Designing a minibinder against a DUF302 protein

An aspartate sits near the end of a helix in the target, a DUF302 domain-containing protein from Desulfovibrionaceae. The same helix carries a lysine and several small residues, and a largely hydrophobic strand runs nearby. All structures and binding effects described here come from computer prediction, with no laboratory measurement behind them.

Target sequence: MDTREIVQIPCSADTLAVWKAFLSALSDSNMSVFAVFDHKQNAEDAGLTMPETKVVVFGNPAAGTPLMNQAPTLALELPLKVLVRETRSGCEIVYTPFSVTAARHGLSAGHAAPNAPDTQDTTAIAQAIDAVDRLLAGLVQQACGSAITR

Starting binder, 93 residues: RRVRWPLAPSRSGRPTFSFEDDDGDLIVNATRVDDNGYRARATLFDESESRGGVTVPRTVEFDVKRDDDDDEFDDDEVDDLYDRAIDEFRRRR

Predicted complex (target, then binder):
Amino acid sequence: MDTREIVQIPCSADTLAVWKAFLSALSDSNMSVFAVFDHKQNAEDAGLTMPETKVVVFGNPAAGTPLMNQAPTLALELPLKVLVRETRSGCEIVYTPFSVTAARHGLSAGHAAPNAPDTQDTTAIAQAIDAVDRLLAGLVQQACGSAITR
Amino acid sequence: RRVRWPLAPSRSGRPTFSFEDDDGDLIVNATRVDDNGYRARATLFDESESRGGVTVPRTVEFDVKRDDDDDEFDDDEVDDLYDRAIDEFRRRR
Repeated sequence: MDTREIVQIPCSADTLAVWKAFLSALSDSNMSVFAVFDHKQNAEDAGLTMPETKVVVFGNPAAGTPLMNQAPTLALELPLKVLVRETRSGCEIVYTPFSVTAARHGLSAGHAAPNAPDTQDTTAIAQAIDAVDRLLAGLVQQACGSAITR
Repeated sequence: RRVRWPLAPSRSGRPTFSFEDDDGDLIVNATRVDDNGYRARATLFDESESRGGVTVPRTVEFDVKRDDDDDEFDDDEVDDLYDRAIDEFRRRR
């Protein structure tokens, strides 16, 4: 199968409005924002040009720590990241589902990781992975909906 | 200043209110914690402190009381929240 597992959600709203709405949604949640990356600013500083392209890095140590204890290489992938970028029709919000990321590191929503320490309930880990994906989907829907009504 | 009505219910099921300044650099959320008390969280994205296109936001939290129970912050109340948040950030440099 050649299909990449990247979620791209188009939003018929201004990119900066969607961006601000996503940051507001994060502020309303129990998530910490660790950093924001502005790729267009970096391009301009180098004398180049590109469309608006912003990434927010965010997470919750209470949720992330048990997952990293179960699969330590997840520290490469956490905290979570979401991209908001300009498109011809408005913008899109882009992320890799956490279930995909977790599977690459030996965790599956329905199965115990092959190399995971035998210290965690496999049901609890599966539920945690599903909760992250529900959070991501909910944040995206909330941000786009808010930006359209602005 | 803009006042945005709740983006989502709080984790406790109590309403959360969100607003931002005109430039979008300061986001303040106020979550009701009792009959007239709120817990505010202010997040500042100060691009003047960016390095290599990276901004690390700063966050402060503080408690607020309102006499009204209608969950609608008027313009003066929003201004007070904004001023309080700025004062908190200035104390931390």

In each round a script makes substitutions in the template, the best binder so far, and the variant is compared with it. The first template is the starting binder, which has no reliably predicted position on the target.

Round 1 makes F45L in the binder's third strand. After this substitution, the predicted affinity for the target is about the same. The leucine is modelled against target L23 and V36, a reasonable hydrophobic match, but the phenylalanine has no settled pose to compare with. The template is unchanged.

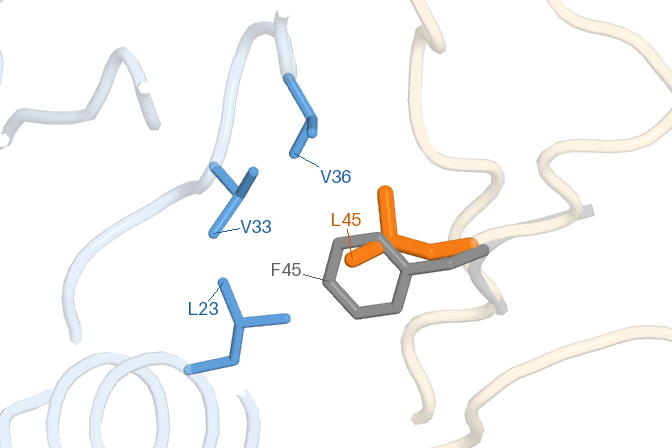
F45L near target L23, V33 and V36, with the old side chain in gray, the new one in orange and target residues in blue. Only one of the repeated predictions is pictured each time, with dashes for its possible hydrogen bonds; the discussion ignores those that don't recur across predictions.

Round 2 makes G53S in a binder loop. The predicted affinity conferred by G53S trails that of the template. Neither version docks convincingly, so contacts cannot explain the loss. Glycine allows backbone angles that are difficult for other residues, and this loop may need them. G53 stays.

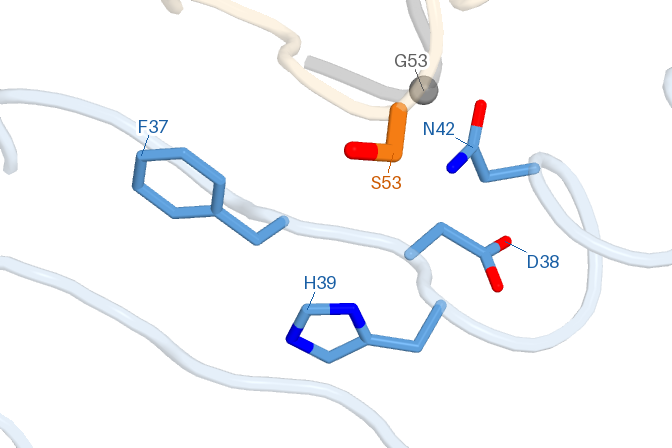
G53S with target F37, D38, H39 and N42.

Round 3 combines E20Y, in the binder's first strand, with G53T. This variant's modelled grip on the target is looser than before, and the placement remains uncertain. The result fits a preference for glycine at 53, but exchanging an acid for an aromatic ring at 20 could also contribute. Both are dropped.

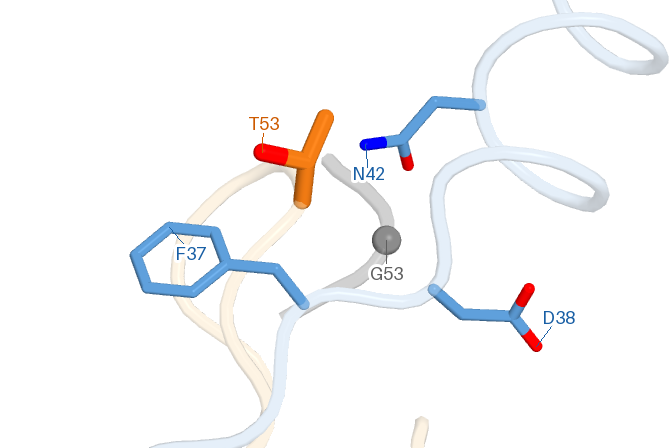
G53T with target F37, D38 and N42.

Round 4 makes F45G. With it, the binder is predicted to hold the target less firmly. Again there is no dependable pose. Since leucine is tolerated here and glycine is not, the position probably needs some hydrophobic bulk, or a residue better suited to a strand. F45 stays.

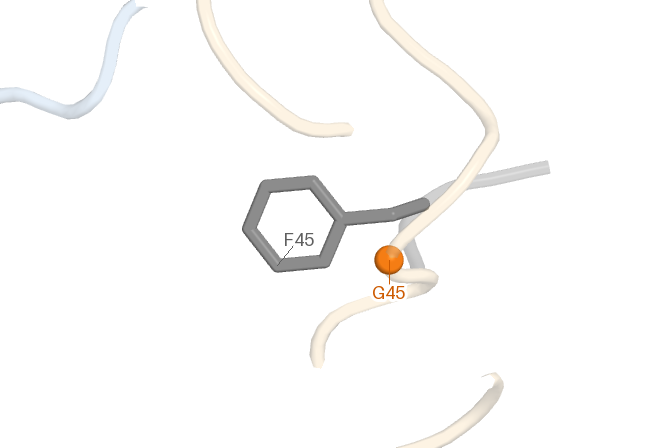
F45G, with the old binder laid onto the new pose and no target residue close enough to draw.

Round 5 pairs R11W and P57E, both in binder loops. After these substitutions, the computed affinity is lower. One trades a positive charge for a large ring, and the other trades a rigid residue for a flexible acid. With no trustworthy complex before or after, the cause stays open, and neither is kept.

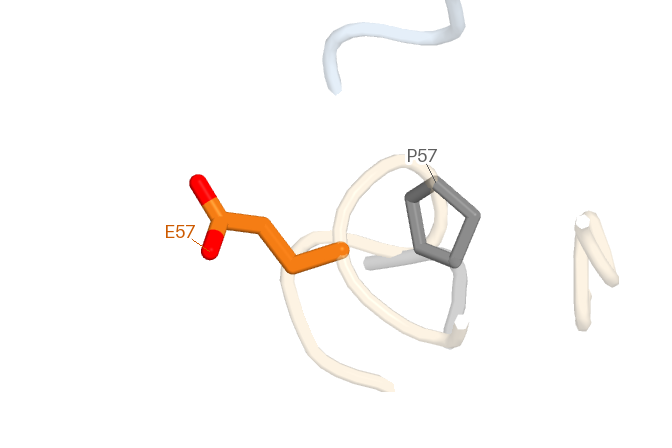
P57E, with the old binder laid onto the new pose and no target residue within drawing range.

Round 6 makes K65T in the binder's fourth strand. The predicted affinity conferred by K65T exceeds that of the template. The threonine makes no lasting contact with the target, so the interface offers no direct explanation. Branched side chains such as threonine suit strands, and this one may steady the binder's sheet. K65T enters the template, which now has a defined pose.

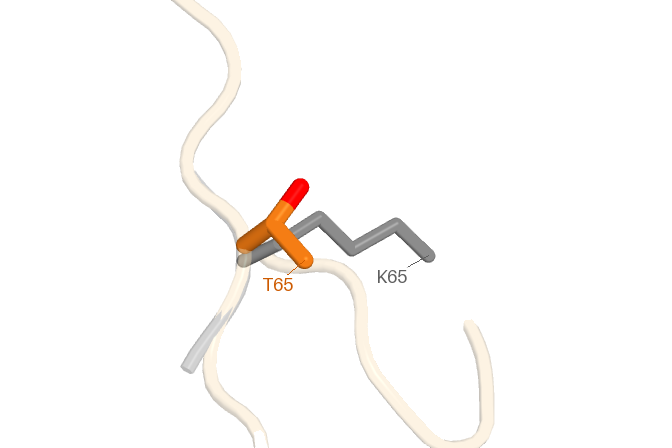
K65T, with no target residue close enough to draw.

Round 7 makes L7Y in a loop near the binder's N-terminus. The variant's modelled grip is essentially no tighter or looser than before. Leucine only grazes target A21 and S24, whereas tyrosine lies against both, reaches target K20 and forms a backbone hydrogen bond to target S146. Meanwhile binder W5 loses its packing on target A17, so the gains may be offset. L7 stays.

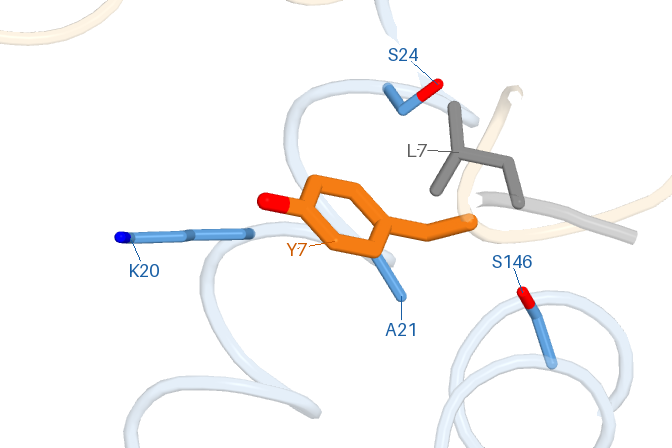
L7Y with target K20, A21, S24 and S146.

Round 8 makes D25L in the binder's second strand. With it, the binder is predicted to hold the target more firmly. The aspartate forms a salt bridge with target K20, and the leucine packs against that lysine instead. Lysine has a long hydrocarbon stem, and covering it may be worth more than an ion pair that competes with water. The gain comes even though binder W5 loses its packing on target A17. D25L is carried forward.

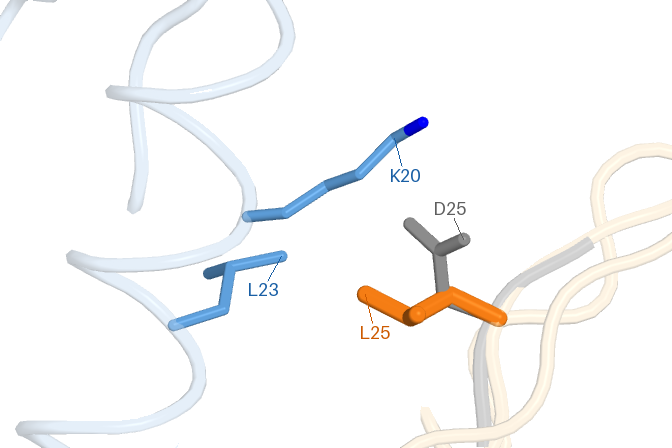
D25L with target K20 and L23.

Round 9 combines R11S and F45L. After the pair, the predicted affinity is lower. Serine keeps the backbone hydrogen bond to target D28 but loses the arginine's packing on target Q142. Leucine touches only target V36, where phenylalanine also covers L23 and V33. Binder S10 and S12 lose contacts with target D28 while binder T16 gains a hydrogen bond to it, and binder E47 comes close to the like charge of target D38.

Reduced hydrophobic coverage is a plausible cause, but F45L is not isolated here, and its neutral result in round 1 belongs to a template without a settled pose. Both are dropped.

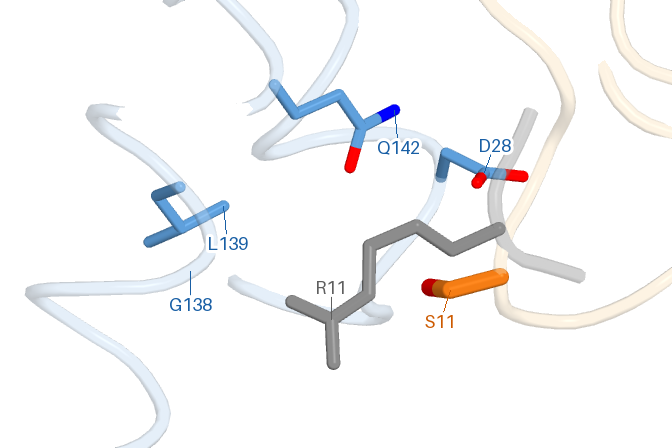
R11S with target D28, G138, L139 and Q142.

Round 10 makes R11P. The computed affinity it confers roughly equals that of the template. Proline still packs on target Q142, but the backbone hydrogen bond to target D28 disappears, as might be expected of a residue with no amide hydrogen. Neither that bond nor the positive charge seems essential. The template is unchanged.

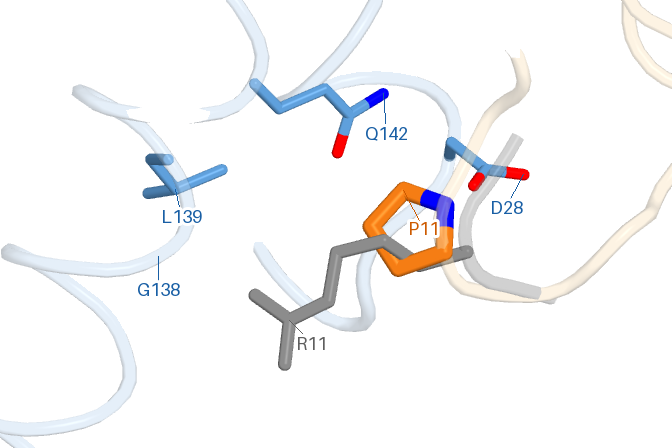
R11P with target D28, G138, L139 and Q142.

Round 11 makes D68S in a binder loop. The variant's predicted grip is much as before. Neither residue has a persistent contact with the target, so removing this charge appears to matter little. D68 stays.

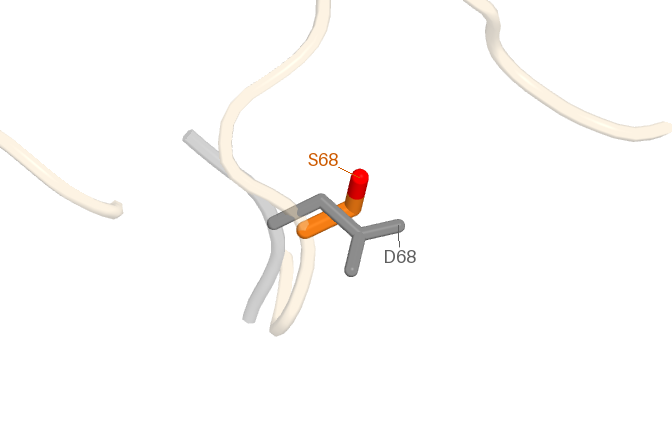
D68S, with no target residue near enough to show.

Round 12 pairs N29L, in the binder's second strand, with P57N. With these, the binder is predicted to hold the target far less firmly. In the template, N29 hydrogen-bonds to both the side chain and the backbone of target S27, and P57 rests on target V33. The variant can no longer be placed with confidence. Leucine cannot make those side-chain hydrogen bonds, and asparagine lacks proline's rigid, nonpolar ring, so either change could be responsible. Both are discarded.

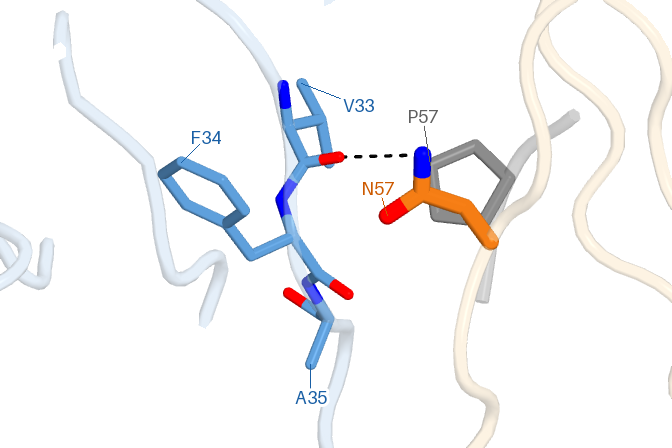
P57N with target V33, F34 and A35.

Round 13 combines D21E, in the binder's first strand, with V78A, in its helix. After these substitutions, the modelled affinity is about the same. Neither position steadily touches the target before or after. Binder E47 again approaches target D38, this time with no evident net cost. The template is unchanged.

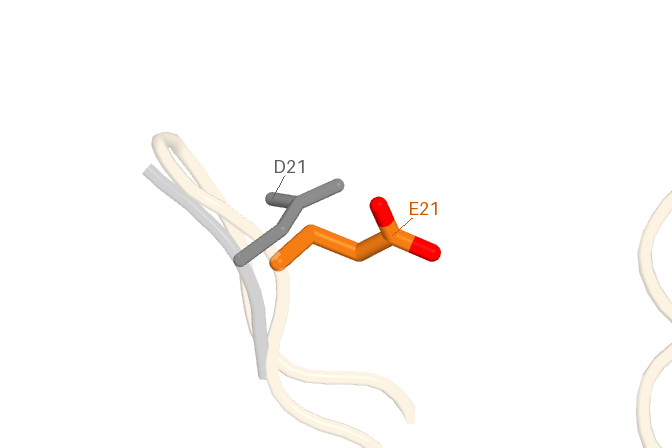
D21E, with no target residue close enough to draw.

Round 14 pairs S18V and T43E, in the binder's first and third strands. The predicted affinity conferred by the pair exceeds that of the template. Valine brushes target S24, where serine has no steady contact. Glutamate extends threonine's light touch on target S27 to M31 and V33.

The binder's N-terminal loop also readjusts. Its A8 gains a backbone hydrogen bond to target S146, and its R14 packs on target N30. Binder S12 now hydrogen-bonds to the backbone of target D28 instead of bonding through its own backbone, and binder S10 loses its packing there. The benefit may come from these shifts or from valine's preference for strands, and it cannot be assigned to one substitution. Both are carried forward.

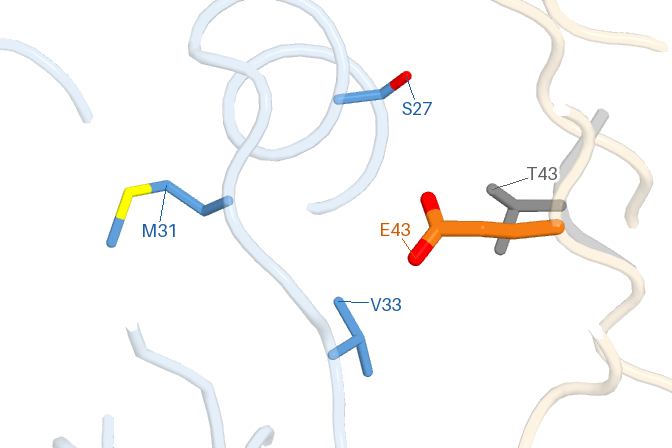
T43E with target S27, M31 and V33.

Round 15 makes V56F in a binder loop. The variant's modelled grip is looser than before. Valine just reaches target F34, while phenylalanine packs on target A35, and binder A8 loses its backbone hydrogen bond to target S146. The larger ring may nudge the binder out of position at a distant part of the interface. V56 stays.

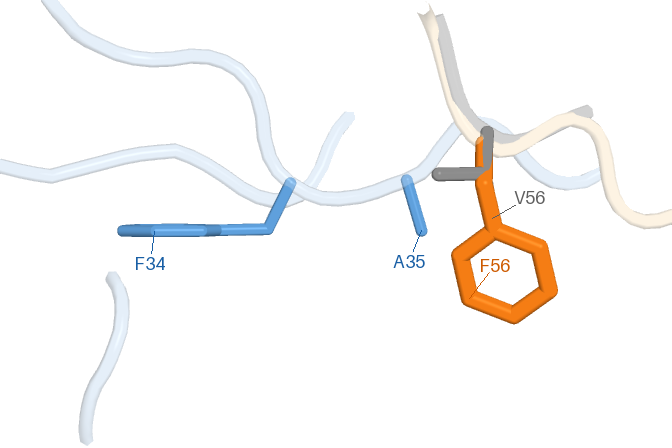
V56F with target F34 and A35.

Round 16 combines P6D and R11P. With both, the binder is predicted to hold the target more firmly. P6 only skims target R150, whereas D6 forms a backbone hydrogen bond to it. In this template, R11 hydrogen-bonds to target D28 and S29 and packs on target G138 and Q142, and proline retains none of that. Binder L7 gains packing on target S146 and binder R14 on target D28, while the hydrogen bonds from binder A8 to target S146 and from binder S12 to the D28 backbone are lost.

Moving the proline along the loop may let it settle into a better shape. The neutral result for R11P in round 10 hints that P6D matters, but the template has changed since then, so the credit stays with the pair. Both enter the template.

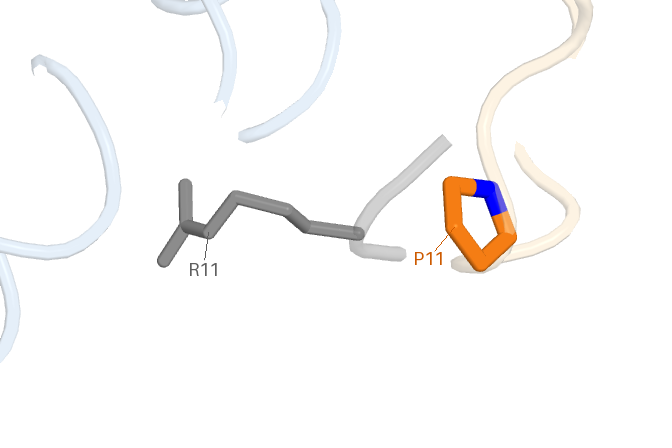
R11P, with the old binder laid onto the new pose and no target residue close enough to draw.

Round 17 makes E43K. After this charge reversal, the predicted affinity is lower. Lysine keeps only the light contact with target S27, giving up M31 and V33. Binder R14 gains a salt bridge with target D28, but binder W5 loses its packing on target R150, L7 its packing on target S146, and N29 a hydrogen bond to target S27. Glutamate has no salt bridge with the target to lose, so the harm is probably indirect, perhaps through repulsion from the binder's nearby R41. E43 stays.

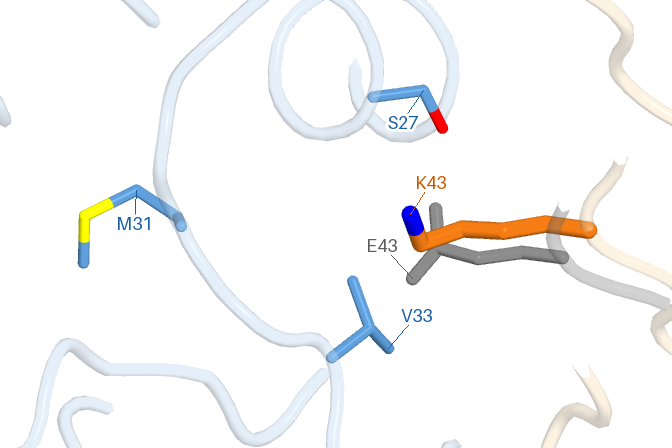
E43K with target S27, M31 and V33.

Round 18 pairs I27M, in the binder's second strand, with V56Y. The computed affinity conferred by the pair trails that of the template. Methionine packs on target L23 and S24 just as isoleucine does. Tyrosine moves from valine's light contact with target F34 onto A35. Binder T16 gains packing on target S27 and D28, and binder L7 loses it on target S146. The resemblance to V56F makes the aromatic ring a likely cause, though I27M is not tested alone. Neither is kept.

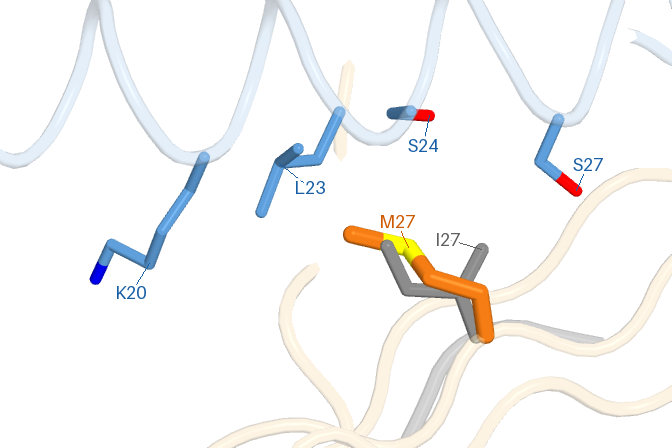
I27M with target K20, L23, S24 and S27.

The best design overall is the template from round 16, carrying P6D, R11P, S18V, D25L, T43E and K65T. It is predicted to bind far better than the starting binder, and its interface is modelled with confidence.

Final binder: RRVRWDLAPSPSGRPTFVFEDDDGLLIVNATRVDDNGYRARAELFDESESRGGVTVPRTVEFDVTRDDDDDEFDDDEVDDLYDRAIDEFRRRR

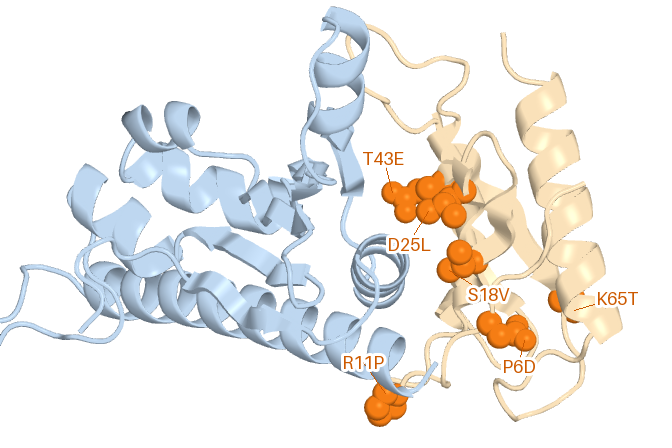
The final complex, with the target in pale blue, the binder in pale orange and side chains that differ from the start as orange spheres.

The predictions favor a binder that covers the target's helix and neighbouring strand with nonpolar side chains. Binder W5 lies on target A17, K20, A21 and R150, L7 on A21 and S146, and I27 on L23 and S24. Binder F45 spans target L23, V33 and V36, while V54 packs on F37 and P57 on V33. At target K20, leucine is preferred over aspartate at binder position 25, with binder E20 supplying a salt bridge.

The polar end of the helix is matched by hydrogen-bonding side chains. Binder S10, S12, R14 and T16 gather around target D28, binder N29 bonds to target S27 and N30, and binder R41 to N30 and the backbone of M31. The binder's backbone also contributes, at D6 to target R150, at G52 and G53 to N42, and in strand-like pairing of G53 with D38 and T55 with V36. Many of these residues are never varied alone, so their importance is inferred from the modelled complex.

The predictions also favor keeping glycine at binder position 53, hydrophobic bulk at 45, valine at 56, glutamate at 43 and threonine at 65, along with D6 and P11 as a pair. They argue against glycine at 45, lysine at 43, an aromatic ring at 56 and, most strongly, replacing N29 and P57 together.